The target was a CRAL-TRIO domain-containing protein from Agaricomycetes.

Target sequence: MGKTHQVLTAPAPATEIGPVRTYTAEQQDKIRALREYADTLLLPESDSYHEWEKRWLDRWDTVPRYMRAAKWNLDDGKRRIKGTLEWRREFKPDLIPPDEVRIESETGKIILNGFDNQGRPILYMRPGRENTETSPRQLRHLVWCLERAKDFMPPGQDSLVIIVDYKSTTLRTNPSISIARKVLTILQQHYVETLGRALVVNLPMLLNFFYKGIAPFLDPITRDKMRFNPDLSELIPKEQLDADFGGDFEYEFEPVSYWEQVVSHCRIASDGTRVEEHKHEQGERPADREAEKADMSTDEVDSPYV

Starting minibinder sequence: LSVDDFTPEQRASADEVRDYIKREGIDKKDAFKLLTDLIEFVLSFSNGDKKREELLNVFLNYVVSD

This is the structural model for those sequences.
Amino acid sequence: MGKTHQVLTAPAPATEIGPVRTYTAEQQDKIRALREYADTLLLPESDSYHEWEKRWLDRWDTVPRYMRAAKWNLDDGKRRIKGTLEWRREFKPDLIPPDEVRIESETGKIILNGFDNQGRPILYMRPGRENTETSPRQLRHLVWCLERAKDFMPPGQDSLVIIVDYKSTTLRTNPSISIARKVLTILQQHYVETLGRALVVNLPMLLNFFYKGIAPFLDPITRDKMRFNPDLSELIPKEQLDADFGGDFEYEFEPVSYWEQVVSHCRIASDGTRVEEHKHEQGERPADREAEKADMSTDEVDSPYV
Amino acid sequence: LSVDDFTPEQRASADEVRDYIKREGIDKKDAFKLLTDLIEFVLSFSNGDKKREELLNVFLNYVVSD
């Protein structure tokens, strides 16, 4: 039976989006204070990047994530969010043209496809499929993928899952550089609280045994977020999980089709900007945006889950 | 901190790893490097806990000891 090239852009039917975030009155006060502070840091409206900073900051989950990362210390939250605003001004993750980074995707070393049992988008990372020499473009491609994973998040979702396939070269054990370490660093510094789970698979028997040896020394939150050689079917519905990883989704990566599906679903223009979105995220999904249909130059196969 | 500060579960786990390294003749330098890299990788996801980190260092030295 042949495989499909289809990218899954919505969770399995009846998926309950989670985790559900609730905050005490004191925490809500801190969120408001951090948002007020971060608003004062925005570039002037005359700056062409102002609209992208504001879009990022105004996303419902941004400020709460920085307060969680700062362990509810307001001064640390201020330091962290300022650092990310400054990083975004230099890196401009919102403006990376798809064609600039497309070559990095051509072997499928990072694939965005499907959702876990709480509606988190899945990024598959296969370091063994590395196709280029180390360069700034690799990091720009990673950041592009993280931004697309955020675009895949259903309403109410604020985190993603990575699956790291350890089946890779000895470069993974080299302390100087690995793609997995760079991904984790970017997530921790500028995509704070965005990682919901990290699932490492195909770990050699010795390393898996060693992990089991250290597990009793880890706090429960770390053990739950990070899993080595887990049973993926306990965390990801089989129809959403790539068959290469034990699921029922018979996916075959084809780079041209993959790239077109992701770019089209996320509505990313050739210059990296977005194709117009009316009043972002607020009930815009179904019929209330029919007038915008004429603006689409894509084929009719837009995702029915957008 | 020392191995006497391990919980019973932690001590059993440490003994199992130590016995395995000896029984299988695994080079202690290689085991130390692999465990060090693994521990550092895993701790990058934690919120930090000085006691847990110290116990992991005790674990590391214990399992490669003679």

All structures and binding effects were computed rather than measured, and experiments might show otherwise.

## Candidate 1: V42A

V42A, in binder helix 2, was predicted to be harmless but was not adopted. Valine had touched target Tyr211, Leu218 and Phe228, whereas alanine met Leu218 and Met226, and binder Ser46 lost contact with target Thr222. The smaller hydrophobic side chain apparently sufficed.

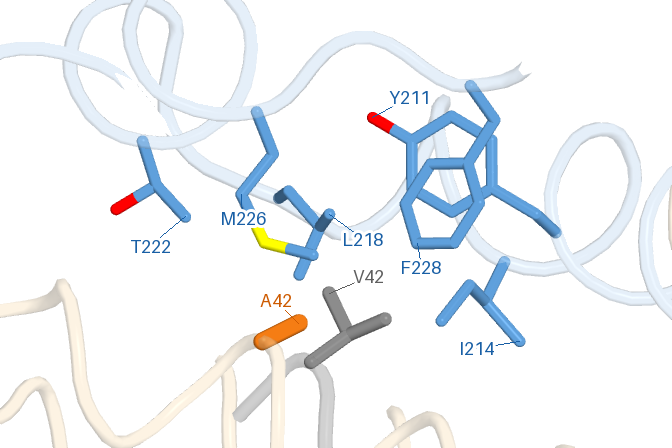
V42A near target Tyr211, Leu218, Met226 and Phe228, with the old side chain gray, the new one orange and target residues blue. These views use one predicted model apiece and draw its polar contacts as dashes; the text counts only contacts that most of the models share.

## Candidate 2: K33Y

The helix 2 edit K33Y was expected to enhance affinity and entered the working design. Lysine had made no lasting contact, but tyrosine rested against target Thr173 and Pro175, while binder Leu34 gained target Leu171. The ring probably extended the interface onto this target loop.

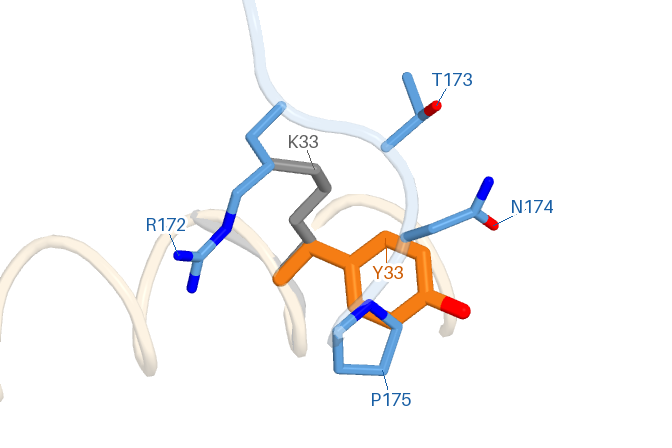
K33Y beside target Thr173 and Pro175, with the old binder overlaid on the new pose.

## Candidate 3: E16I and D30V

Together, E16I in helix 1 and D30V in helix 2 were predicted to boost binding, and both were kept. Isoleucine retained glutamate's contact with target Phe209, and valine reached target Thr173 where aspartate had lacked a steady partner. Binder Glu40 also gained a salt bridge to target Arg181, and binder Phe45 a backbone hydrogen bond to target Lys225. Nonpolar side chains may suit these surfaces better than acids, although neither edit was tested alone.

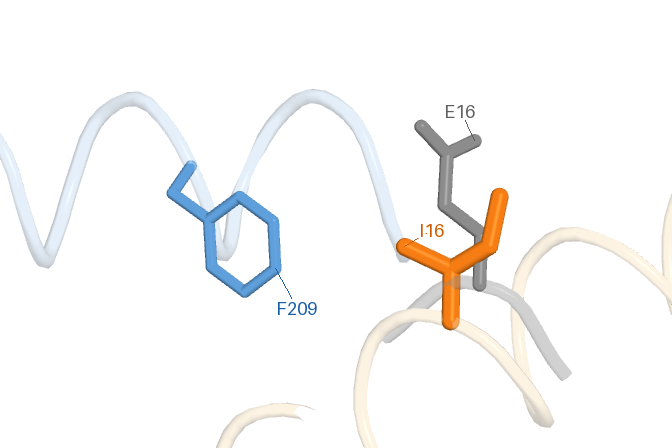
E16I beside target Phe209.

## Candidate 4: V17T and E40Y

Combining V17T in helix 1 with E40Y in helix 2 was expected to help, and this candidate became the working design. Threonine kept valine's contact with target Phe210 but lost Phe209. Tyrosine gave up the salt bridge and lay along target Ala180, Arg181 and Leu184. Binder Tyr33 and Thr36 gained target Ile177, and binder Ser13 bonded to the backbone of target Lys212. Broader packing may have outweighed the lost charge pair, but the credit could not be divided between the edits.

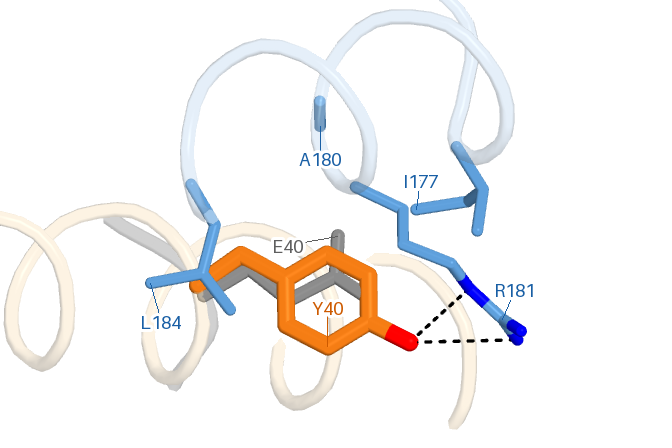
E40Y with target Ile177, Ala180, Arg181 and Leu184.

## Candidate 5: Y40N and N47D

Y40N in helix 2, paired with N47D in the following loop, was predicted to diminish binding greatly, and both were discarded. Asn40 only grazed target Leu184, surrendering the ring's packing. Binder Asn47 had touched target Ala69 and hydrogen-bonded with Arg80 and Glu193; aspartate instead formed a salt bridge with target Lys71 while lying near the like-charged Asp219. Lost packing, lost hydrogen bonds or repulsion could each have contributed.

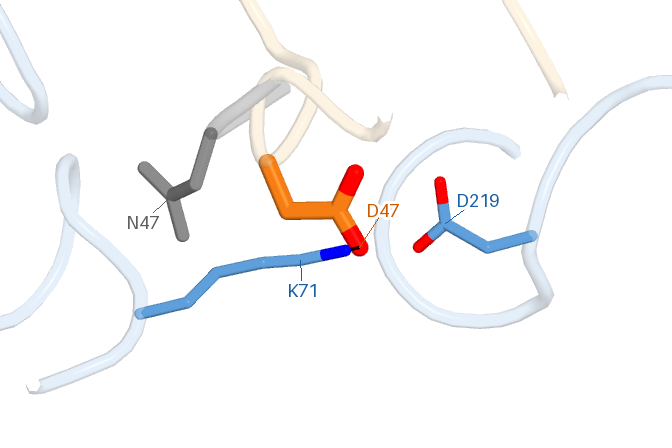
N47D near target Lys71 and Asp219, with the old binder overlaid on the new pose.

## Candidate 6: E9H and I26L

E9H in helix 1 and I26L in the next loop were expected to leave affinity about the same, and neither was retained. Histidine, like glutamate, touched target Pro216. Isoleucine had rested on target Leu206, whereas leucine only brushed Leu206 and Phe210, suggesting that close packing there mattered little.

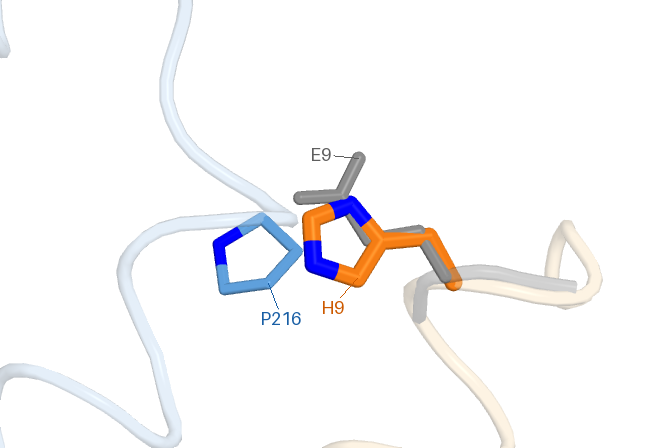
E9H beside target Pro216.

## Candidate 7: S46L

S46L, in the loop after helix 2, was predicted to be very harmful and was rejected. Leucine preserved the contact with target Thr222 but could not replace serine's hydrogen bond to Gln188. Binder Ser13, Phe45 and Arg52 also lost hydrogen bonds to target Lys212, Lys225 and Leu218, respectively, so the added bulk may have disturbed the wider fit.

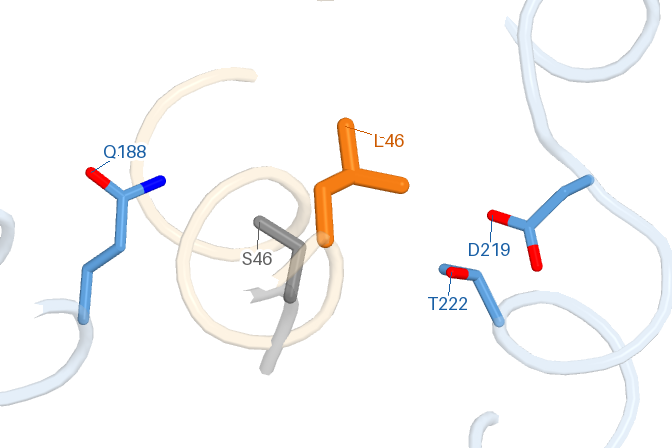
S46L among target Gln188, Asp219 and Thr222.

## Candidate 8: R52Q

In helix 3, R52Q was predicted to be harmless, leaving the working design unchanged. Arginine had hydrogen-bonded to the backbone of target Phe217 and Leu218. Glutamine stayed against Leu218 and bonded instead to the backbone and side chain of target Asp219, plausibly an even exchange.

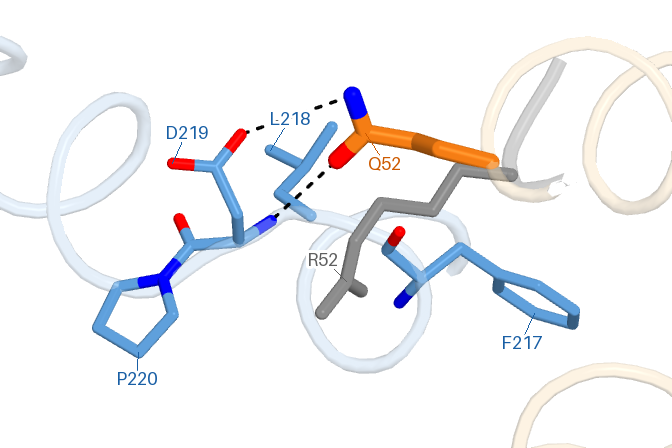
R52Q near target Phe217, Leu218 and Asp219.

## Candidate 9: L43D

L43D, late in helix 2, was expected to reduce affinity sharply and was dropped. The backbone hydrogen bond to target Gln188 survived, but packing against Leu184 disappeared, as did contacts from binder Leu34, Phe45 and Ser46. Placing a carboxylate beside a hydrophobic surface was probably costly, despite a new salt bridge between binder Arg52 and target Asp219.

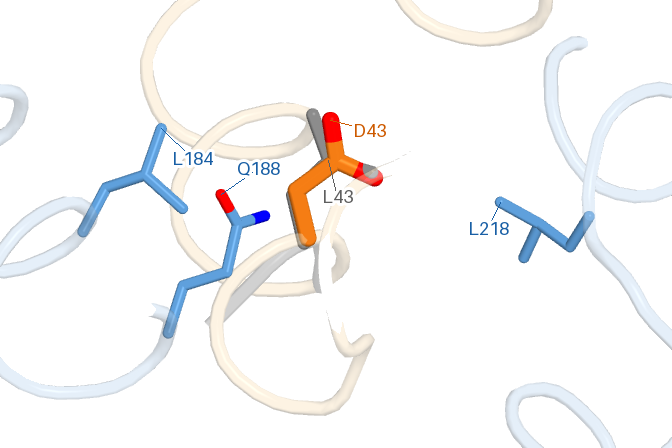
L43D with target Leu184, Gln188 and Leu218.

## Candidate 10: D37N

The helix 2 edit D37N was expected neither to help nor to hurt, and was set aside. Aspartate had only skimmed the target around Pro175, whereas asparagine lay against that proline and hydrogen-bonded to its backbone. Binder Tyr33 also bonded to the backbone of target Asn174. The contacts did not explain why no benefit followed.

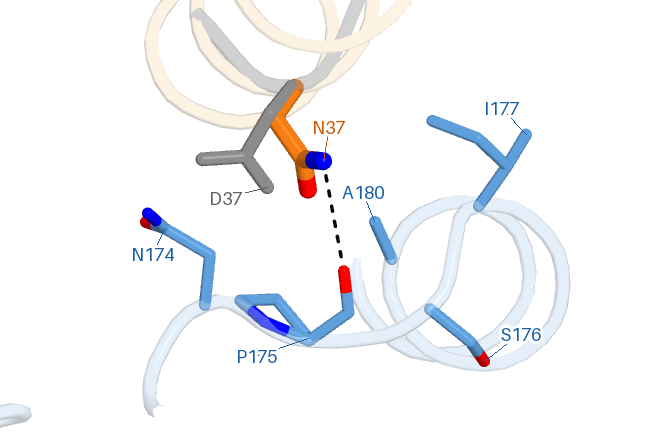
D37N near target Asn174, Pro175, Ile177 and Ala180.

## Candidate 11: D49N

Binding was predicted to change little with D49N, in the loop before helix 3, so aspartate stayed. Neither residue engaged the target consistently, which probably made the charge unimportant. Binder Arg52 lost its hydrogen bond to the backbone of target Leu218 without evident cost.

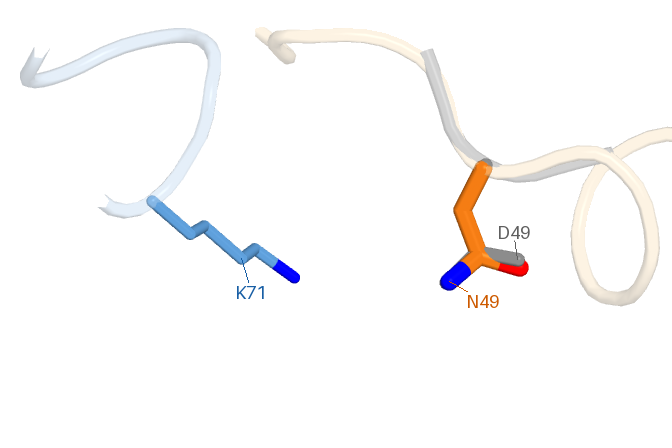
D49N shown with target Lys71.

## Candidate 12: E9S and R52M

E9S in helix 1 and R52M in helix 3 were jointly predicted to be harmless, but were not carried forward. Serine loosened the contact with target Pro216. Methionine lost arginine's hydrogen bonds yet lay against target Phe217, Leu218 and Asp219. Taken with R52Q, this suggested that position 52 did not need a positive charge.

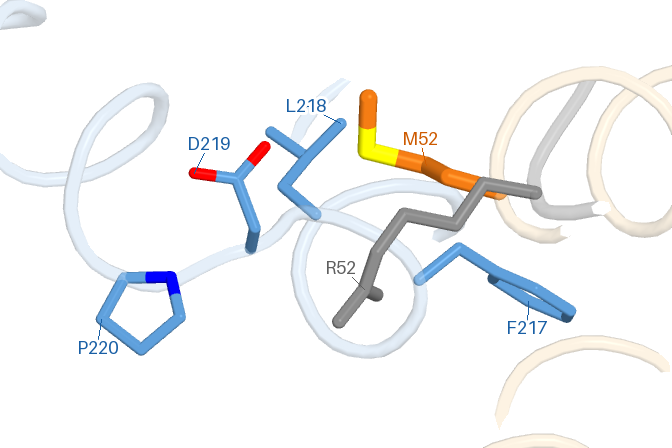
R52M beside target Phe217, Leu218 and Asp219.

## Candidate 13: Y20M

Y20M, in helix 1, was expected to preserve affinity, and the working design kept tyrosine. The ring had touched target Phe209, while methionine reached both Phe209 and Phe210. A flexible nonpolar chain seemed to cover this aromatic patch comparably well.

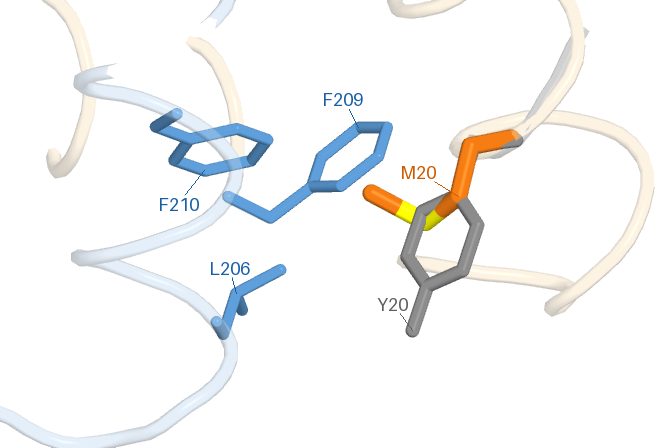
Y20M with target Leu206, Phe209 and Phe210.

## Candidate 14: L55M

The helix 3 edit L55M was predicted to be neutral and was not taken up. Both side chains leaned against target Phe217, consistent with their similar size and hydrophobicity.

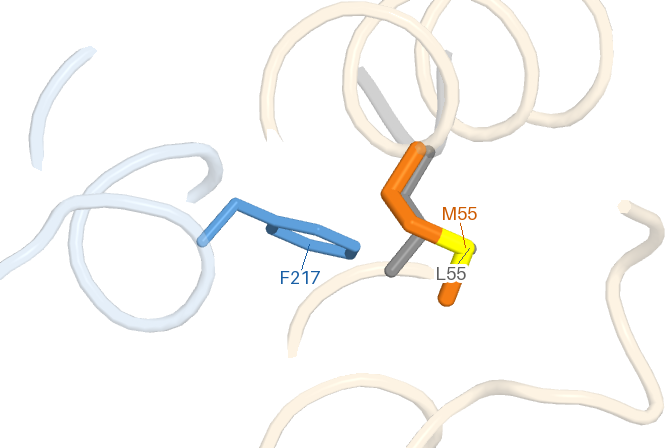
L55M beside target Phe217.

## Candidate 15: F41Y

F41Y, in helix 2, was expected to hurt, so phenylalanine remained. It had nestled among target Val164, Val200 and Met226; tyrosine lost Val200, and binder Phe45 no longer packed against target Lys225. The added hydroxyl was probably too polar or bulky for this hydrophobic pocket.

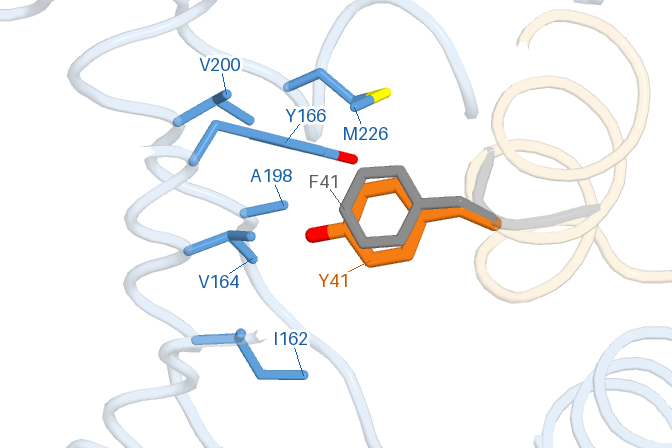
F41Y among target Val164, Val200 and Met226.

## Candidate 16: Y33K

The helix 2 reversal Y33K was predicted to leave binding much the same, and tyrosine was retained. Lysine lost the ring's contacts with target Leu171 and Asn174 but kept Ile177 and the hydrogen bond to the Pro175 backbone, while binder Asp37 bonded to target Asn174. Since lysine had originally lacked a steady partner, tyrosine's earlier advantage may have depended on the surrounding sequence.

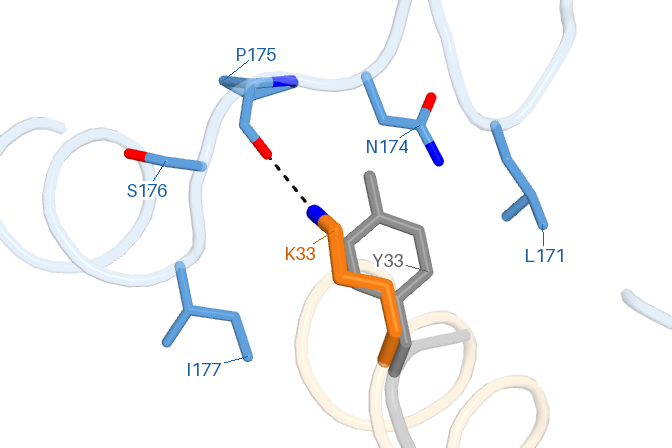
Y33K near target Leu171, Asn174, Pro175 and Ile177.

## What the predictions favored

The best design was candidate 4, which carried E16I, V17T, D30V, K33Y and E40Y. It was predicted to bind far better than the starting sequence, with a confidently modelled interface.

Final sequence: LSVDDFTPEQRASADITRDYIKREGIDKKVAFYLLTDLIYFVLSFSNGDKKREELLNVFLNYVVSD

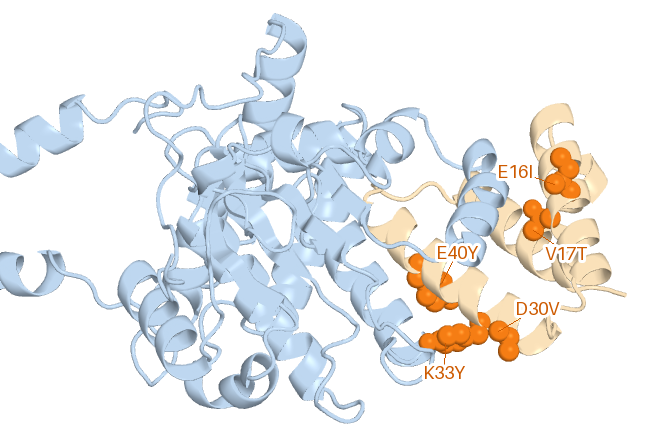
The final complex, with the target pale blue, the binder pale orange and side chains differing from the start as orange spheres.

Binder helix 2 carried much of the modelled interface. The predictions favored phenylalanine over tyrosine at position 41, in the target's Val164, Val200 and Met226 pocket, and hydrophobic Leu43 against target Leu184. In the following loop they favored small, polar Ser46 near target Gln188. Support for the binder's aromatic Tyr40, neutral Asn47, nonpolar Ile16 and Val30, and small Thr17 came only from paired edits. Binder Leu34, Leu38, Phe45 and Phe59 made broad hydrophobic contacts but were never varied.

Binder positions 20, 42 and 55 accepted other nonpolar side chains, and positions 9, 26, 37, 49 and 52 tolerated the replacements tried, as did 33 in the final background. The changes to avoid, according to the predictions, were a hydroxyl on the ring at 41, an acid at 43, a bulky hydrophobe at 46, and loss of the ring at 40 combined with an acid at 47.